Substitution analysis of a minibinder against a MerR family protein

The target was a MerR regulatory family protein from Bacillota, possibly a single domain of it.

Target sequence: MYTIGQVARFLGVSRDTLKFYEEKGLVKPVQDKENGYRRYSLFDIDDVLTVNFYREIDVEIKQIQKLKNHGNLEEIESLLDKQEKK

Starting binder sequence: SKRKAMKAFVRAKKEAKNVDEAKEIYGDLFRELAKKNGLSDAEIEALAKRYQDLIEEAEKAGDEDLVWTTLFIAVHGANNNVYLLSPEELASQ

In silico complex, binder last:
């Protein structure tokens, strides 16, 4: 498990960016009951990496929110093709 | 480009028939991306070993989702020149 500061340093993003992703429901780290600190699992780190990738290819946050349950590879492939054409 | 790497990643997930094939395909992609980022062969193999250790732990636990997640982290990370460090390693910096 990783703290928000460790994830921010590891991924090269601000703590505010990570809080923004949580606010938008794009990542859901567990909060420690004793201190309120967020605890990131490997799954949570993967979620952050995925969101960062979509943003780098100019996918809007609303679209990323729709994709957060994407086990559907065809939707991801279609989105990548669509963004190339723009 | 990062877009091409992600397309290759998605295609490899569709093409892999089992976890062993997935590990081979994604391992090759990871190494290609890390080499493009300028890492030495020694650095690449050390990181690959680290990811392989995580995958083996997930396999011992019977957690196939964690195996796939670890493969995603390796490729996504390399695509952004980011490599997983343990919490202990991060704290020592």
């Amino acid at each position: 498990m990783y703290t928000i500061g460790q994830v921010a340093r590891f991924l090269g993003v601000s703590r505010d960016t990570l809080k923004f992703y949580e606010e938008k429901g794009l990542v859901k780290p567990v909060q420690d009951k004793e201190n309120g600190y967020r605890r990131y699992s490997l799954f949570d780190i993967d979620d952050v990496l995925t969101v960062n990738f979509y943003r780098e290819i100019d996918v809007e946050i609303k679209q990323i929110q729709k994709l957060k349950n994407h086990g559907n590879l065809e939707e991801i492939e279609s989105l990548l093709d669509k963004q190339e054409k723009k | 480009s990062k877009r091409k790497a992600m397309k290759a990643f998605v295609r490899a997930k569709k093409e892999a028939k089992n976890v062993d094939e997935a590990k081979e395909i994604y391992g090759d992609l990871f190494r290609e991306l890390a080499k493009k980022n300028g890492l030495s062969d020694a650095e690449i193999e050390a990181l690959a070993k680290r990811y392989q250790d995580l995958i083996e732990e997930a396999e011992k636990a019977g957690d196939e989702d964690l195996v796939w997640t670890t493969l995603f982290i390796a490729v996504h990370g390399a695509n952004n020149n980011v490599y997983l460090l343990s919490p202990e390693e991060l704290a020592s910096q």

All structures and binding outcomes described here were computed, and none was measured in an experiment.

Round 1 introduced L85→P into the loop after helix 4 of the binder, where the leucine had made a backbone hydrogen bond to target Y2. The variant was a better predicted binder than the starting design and became the parent sequence. P85 gave up the hydrogen bond and rested against target F10. The proline ring probably suited this aromatic surface, and it may also have stiffened the loop.

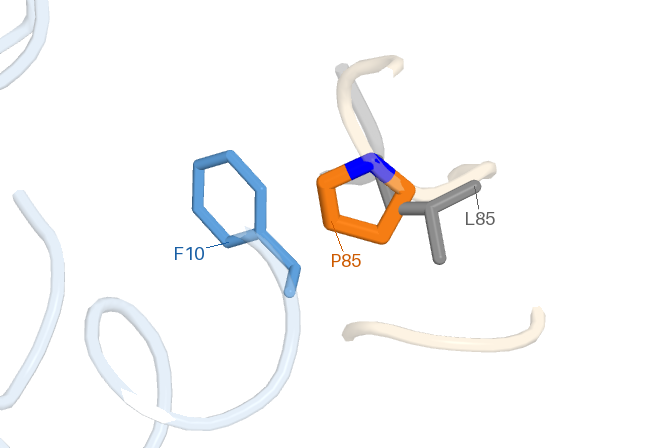
Binder L85→P beside target F10, with the old side chain in gray, the new one in orange and the target residue in blue. In every panel, a dashed line is a polar contact in that particular model; the discussion ignores those that don't recur across predictions.

Round 2 tested L90→F in binder helix 5, replacing a leucine that touched target Y2. Predicted binding was weaker, and L90 was retained. The phenylalanine reached target Y2 and Q6, with a backbone hydrogen bond to Q6, but binder H76 lost its packing and hydrogen bond with target T50. The larger ring may have shifted the binder at the expense of helix 4.

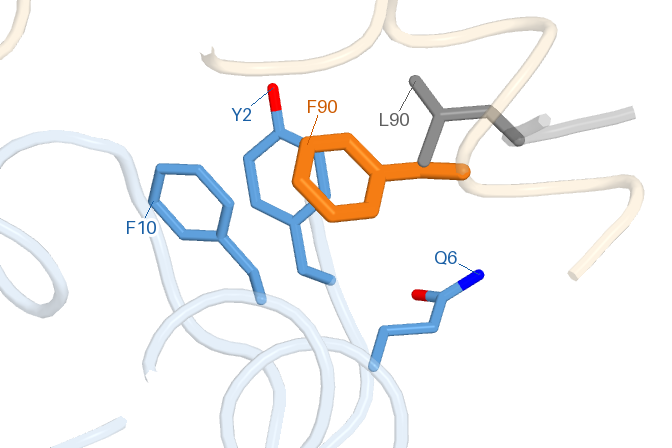
Binder L90→F with target Y2, Q6 and F10.

In round 3, L66→F changed a helix 4 leucine that lay against target L42 and F43. The variant came out far behind in the prediction and was dropped. It could not be placed reliably on the target, so no new contacts could be assigned. One possibility is that the space beside L42 and F43 fitted a leucine but not a larger, rigid ring.

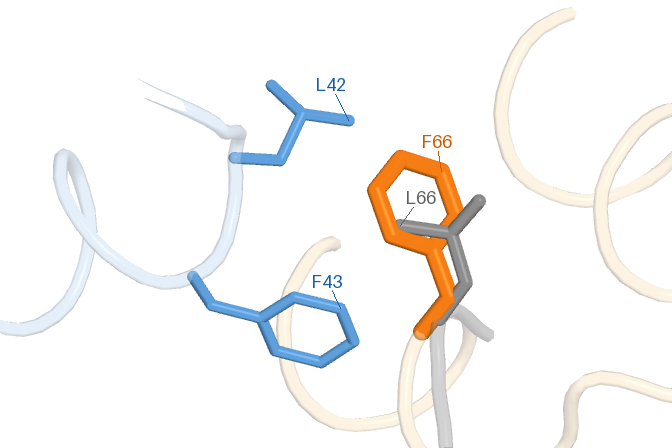
Binder L66→F, overlaid on the pose of the parent sequence, with target L42 and F43.

Round 4 made M6→L in binder helix 1, where the methionine spanned target F53 and L80. The substitution was predicted to be deleterious and was not kept. L6 touched F53 but no longer L80, and binder H76 again lost its interactions with target T50. The longer, flexible methionine probably bridged these hydrophobic residues in a way that branched leucine could not.

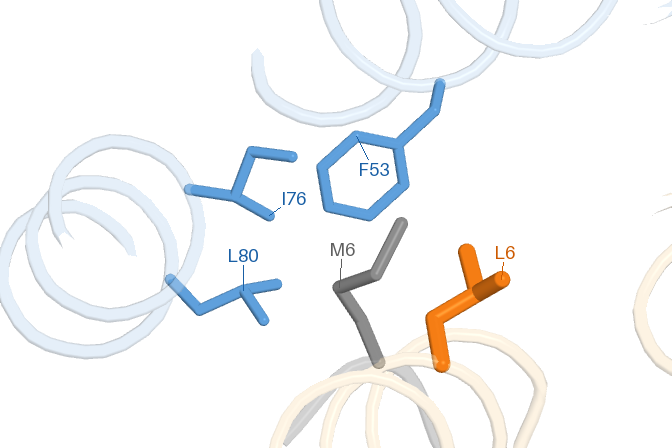
Binder M6→L with target F53, I76 and L80.

Round 5 combined T69→V/H76→Y in helix 4. The threonine had contacted target L42, F43 and D46, while the histidine had touched target L49 and T50 and hydrogen-bonded to T50. The pair was predicted to be neutral, and the parent sequence stood. V69 kept the threonine's partners, whereas Y76 left T50 and lay against target F10, L11 and L49. Other contacts were redistributed, with binder I73, for example, exchanging target D46 for F10. Added hydrophobic packing may have balanced the lost hydrogen bond, although the substitutions were not tested separately.

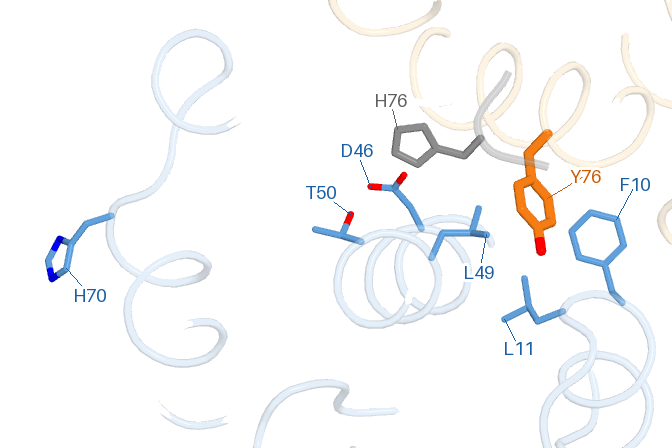
Binder H76→Y with target F10, L11, D46, L49, T50 and H70.

Round 6 introduced N80→Q/Q93→F. Binder N80, in helix 4, had only grazed target E56, and the terminal Q93 had touched target Q6 and hydrogen-bonded to R9. Predicted binding was stronger, and both substitutions were carried forward. Q80 formed a hydrogen bond to the backbone of target L49, and F93 lay across target Q6, R9 and F10. Binder K2 and L90 also gained packing against target E56 and Q6, respectively. The longer reach of glutamine, the aromatic surface of phenylalanine or both could have been responsible.

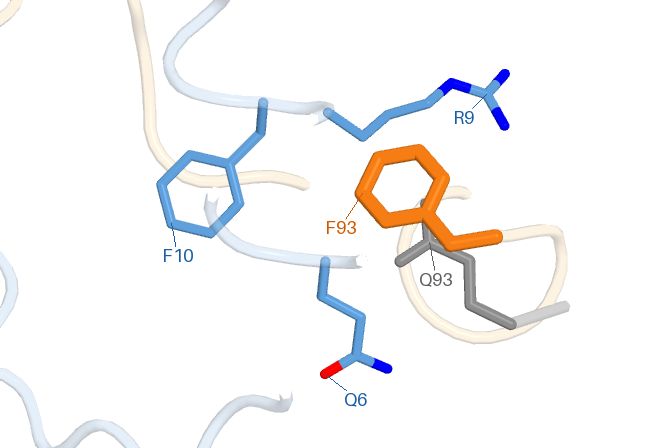
Binder Q93→F with target Q6, R9 and F10.

Round 7 applied the reversion F93→Q, removing the ring that covered target Q6, R9 and F10. Predicted binding was essentially unchanged, so F93 stayed in the parent sequence. The glutamine hydrogen-bonded to R9 and touched R9 and F10, while binder L84 lost contact with F10. Position 93 thus appeared to accept either polar or aromatic interactions, which suggested that N80→Q had supplied most of the preceding gain.

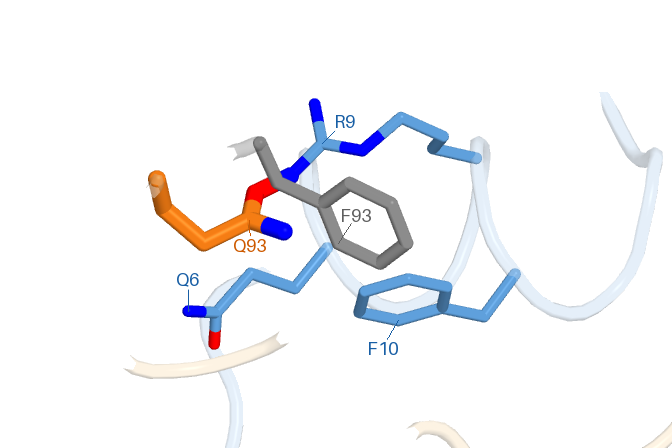
Binder F93→Q with target Q6, R9 and F10.

In round 8, D65→L replaced a helix 4 aspartate that sat against target F43. The variant was a much poorer predicted binder and was discarded. No dependable bound arrangement emerged, so contacts could not explain the result. Although leucine might seem the natural partner for a phenylalanine, the aspartate may have had a structural role, such as stabilizing its own helix.

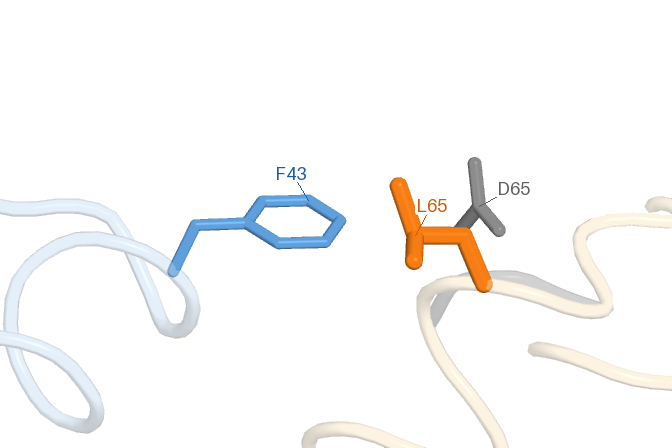
Binder D65→L, overlaid on the pose of the parent sequence, with target F43.

Round 9 paired M6→L/T69→D, altering the methionine on target F53 and L80 and the threonine on target L42, F43 and D46. Predicted binding was much weaker, and neither substitution was kept. L6 retained the methionine's partners this time. D69 lost L42 and placed its negative charge near that of D46, and binder I73 lost contact with target I45. Repulsion and reduced packing plausibly contributed, but M6→L had been unfavorable alone, so the loss could not be assigned wholly to T69→D.

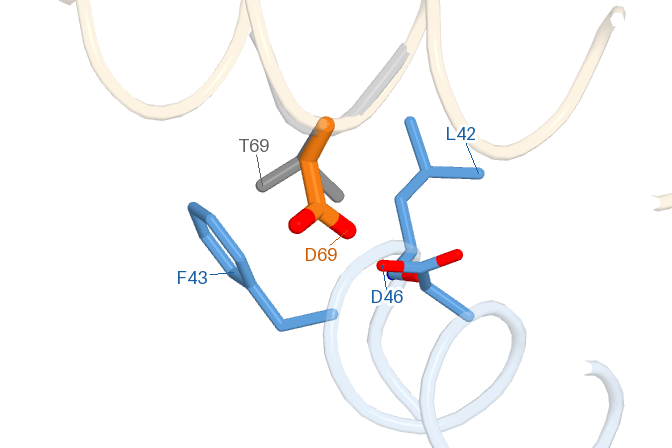
Binder T69→D with target L42, F43 and D46.

Round 10 tested R3→I in helix 1, where the arginine had lain along target I57, Q83 and E84. The variant came out far ahead in the prediction and became the parent sequence. I3 preserved those contacts and added target L80. The arginine had formed no salt bridge there, and a compact hydrophobic side chain probably fitted between I57 and L80 without the cost of partly burying a charge.

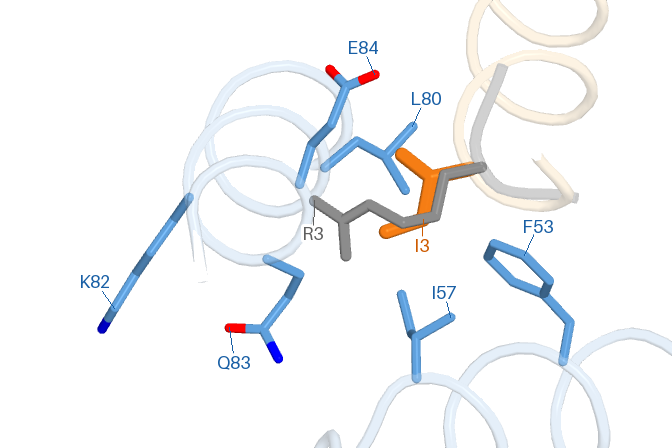
Binder R3→I with target F53, I57, L80, K82, Q83 and E84.

Round 11 made I73→V/S92→A. Binder I73, in helix 4, had contacted target L42, I45, D46 and L49, whereas S92, in helix 5, had only brushed target R9. The combination was predicted to be neutral and was not adopted. V73 no longer reached L49, A92 remained peripheral, and binder T69 lost contact with D46. Valine apparently preserved enough of the hydrophobic packing, at least alongside S92→A.

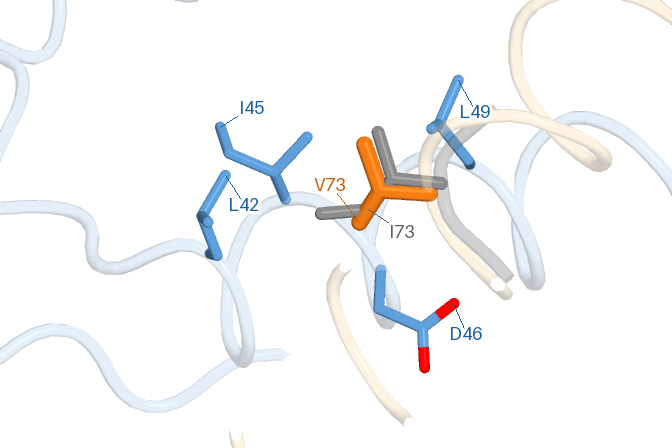
Binder I73→V with target L42, I45, D46 and L49.

Round 12 introduced F9→W/F72→D. Binder F9, in helix 1, had made no consistent contact with the target, and F72, in helix 4, had rested on target D46. The pair was predicted to be beneficial, and both entered the parent sequence. W9 reached target L73, while D72 sat near the similarly charged D46 and binder T69 lost contact with target L42. The new tryptophan packing may have outweighed an unfavorable charge pairing, but neither substitution was isolated, and the contacts suggested no benefit from D72.

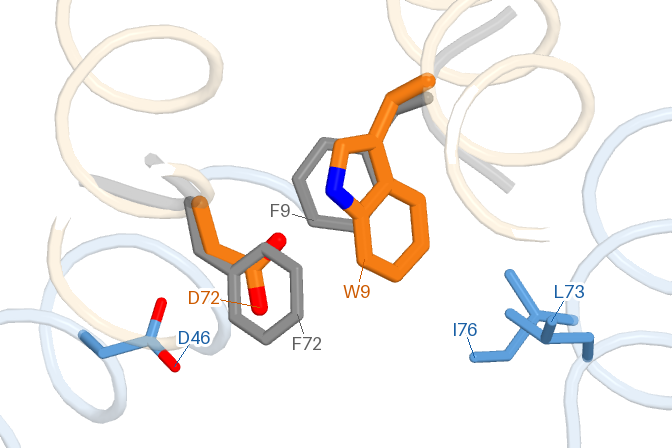
Binder F9→W/F72→D with target D46, L73 and I76.

In round 13, L90→V shortened the helix 5 leucine, which by then touched target Y2 and Q6. The variant came out level in the prediction, and L90 was retained. V90 contacted target F10 instead. Together with round 2, this suggested that the site tolerated a smaller aliphatic residue more readily than a bulky aromatic one.

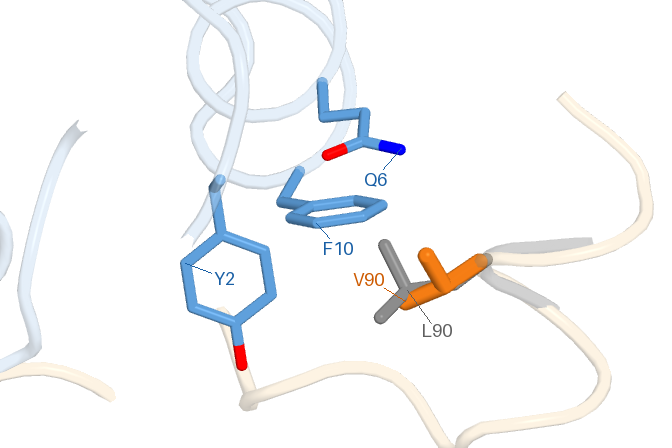
Binder L90→V with target Y2, Q6 and F10.

Round 14 tested I73→Y at the helix 4 position facing target L42, I45, D46 and L49. The variant was a poorer predicted binder and was set aside. Tyrosine kept the same partners, but the surrounding interface changed. Binder H76 left target L49 and hydrogen-bonded to D46, binder Q80 lost target F53 as K2 gained it, and binder T69 exchanged D46 for L42. Since valine had been tolerated, the likely difficulty was excess bulk that altered the seating of the helix.

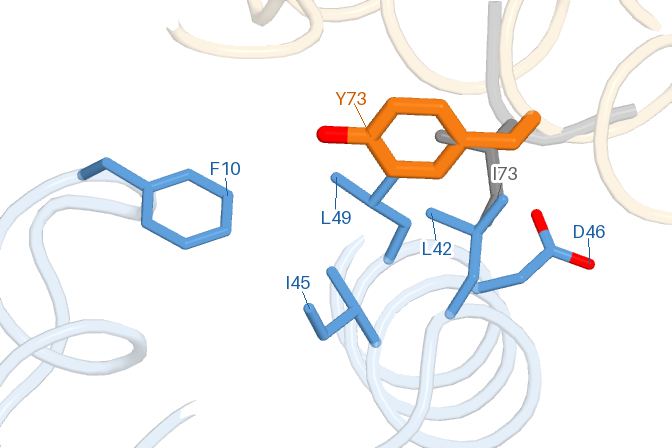
Binder I73→Y with target F10, L42, I45, D46 and L49.

Round 15 made V82→K in the loop after helix 4, where the valine touched target L11. Predicted binding was about the same, and the parent sequence was unchanged. K82 also contacted L11, presumably through the aliphatic part of its side chain, leaving the charged end exposed to solvent.

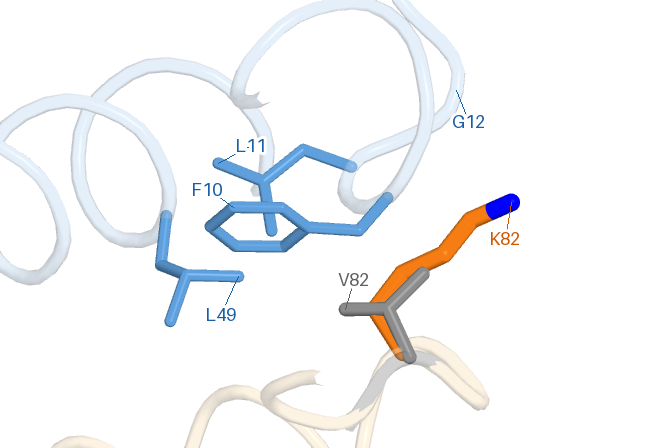
Binder V82→K with target F10, L11, G12 and L49.

Round 16 combined I3→K/P85→R. The isoleucine had contacted target I57, L80, Q83 and E84, and the proline had contacted target F10. The pair was predicted to be strongly deleterious and was not kept. K3 retained I57 and Q83 and hydrogen-bonded to the Q83 backbone, but lost L80 and E84, while R85 found no stable partner. Binder V10 lost target L73 and binder F93 lost target Q6 and F10, although L84 and L90 gained target Y2 and F10, respectively. Both substitutions put charges in place of favorable nonpolar packing, so either could have driven the decline.

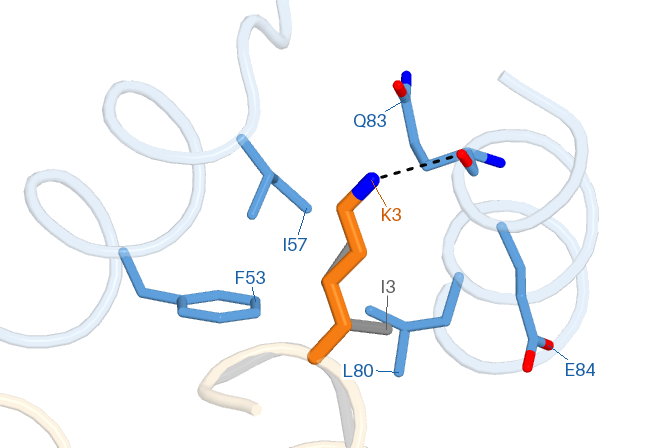
Binder I3→K with target F53, I57, L80, Q83 and E84.

The best design overall was the parent sequence established in round 12, carrying R3→I/F9→W/F72→D/N80→Q/L85→P/Q93→F. It was a far better predicted binder than the starting design, and its interface was modelled with confidence.

Final binder sequence: SKIKAMKAWVRAKKEAKNVDEAKEIYGDLFRELAKKNGLSDAEIEALAKRYQDLIEEAEKAGDEDLVWTTLDIAVHGANQNVYLPSPEELASF

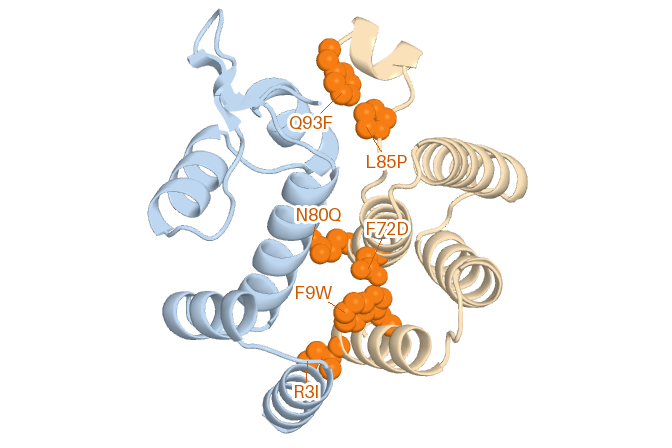
The final complex, with the target in pale blue, the binder in pale orange and side chains that differ from the start as orange spheres.

Overall, the predictions favored well-fitted hydrophobic side chains supported by polar contacts. On binder helix 1, they preferred isoleucine to a positive charge at position 3, against target I57 and L80, and methionine to leucine at position 6, across target F53 and L80. Binder W9, V10, K13 and K14 surrounded target L73, and salt bridges linked binder K2 to target E56, K7 to D81 and E84, and K14 to E77, although these lysines were never varied.

On helix 4, the predictions favored aspartate at 65 beside target F43, leucine at 66 against L42 and F43, a modest aliphatic residue at 73, and probably glutamine at 80 to reach the target L49 backbone. Around target Y2, Q6 and F10, they favored proline at binder position 85 and leucine or valine at 90, while positions 82 and 93 also accepted the polar residues tried. They argued against aromatic residues at 66, 73 and 90 and leucine at 65 and, on evidence from paired substitutions only, against aspartate at 69 and arginine at 85. D72 was favored only in combination with W9 and did not establish a preference for negative charge near target D46.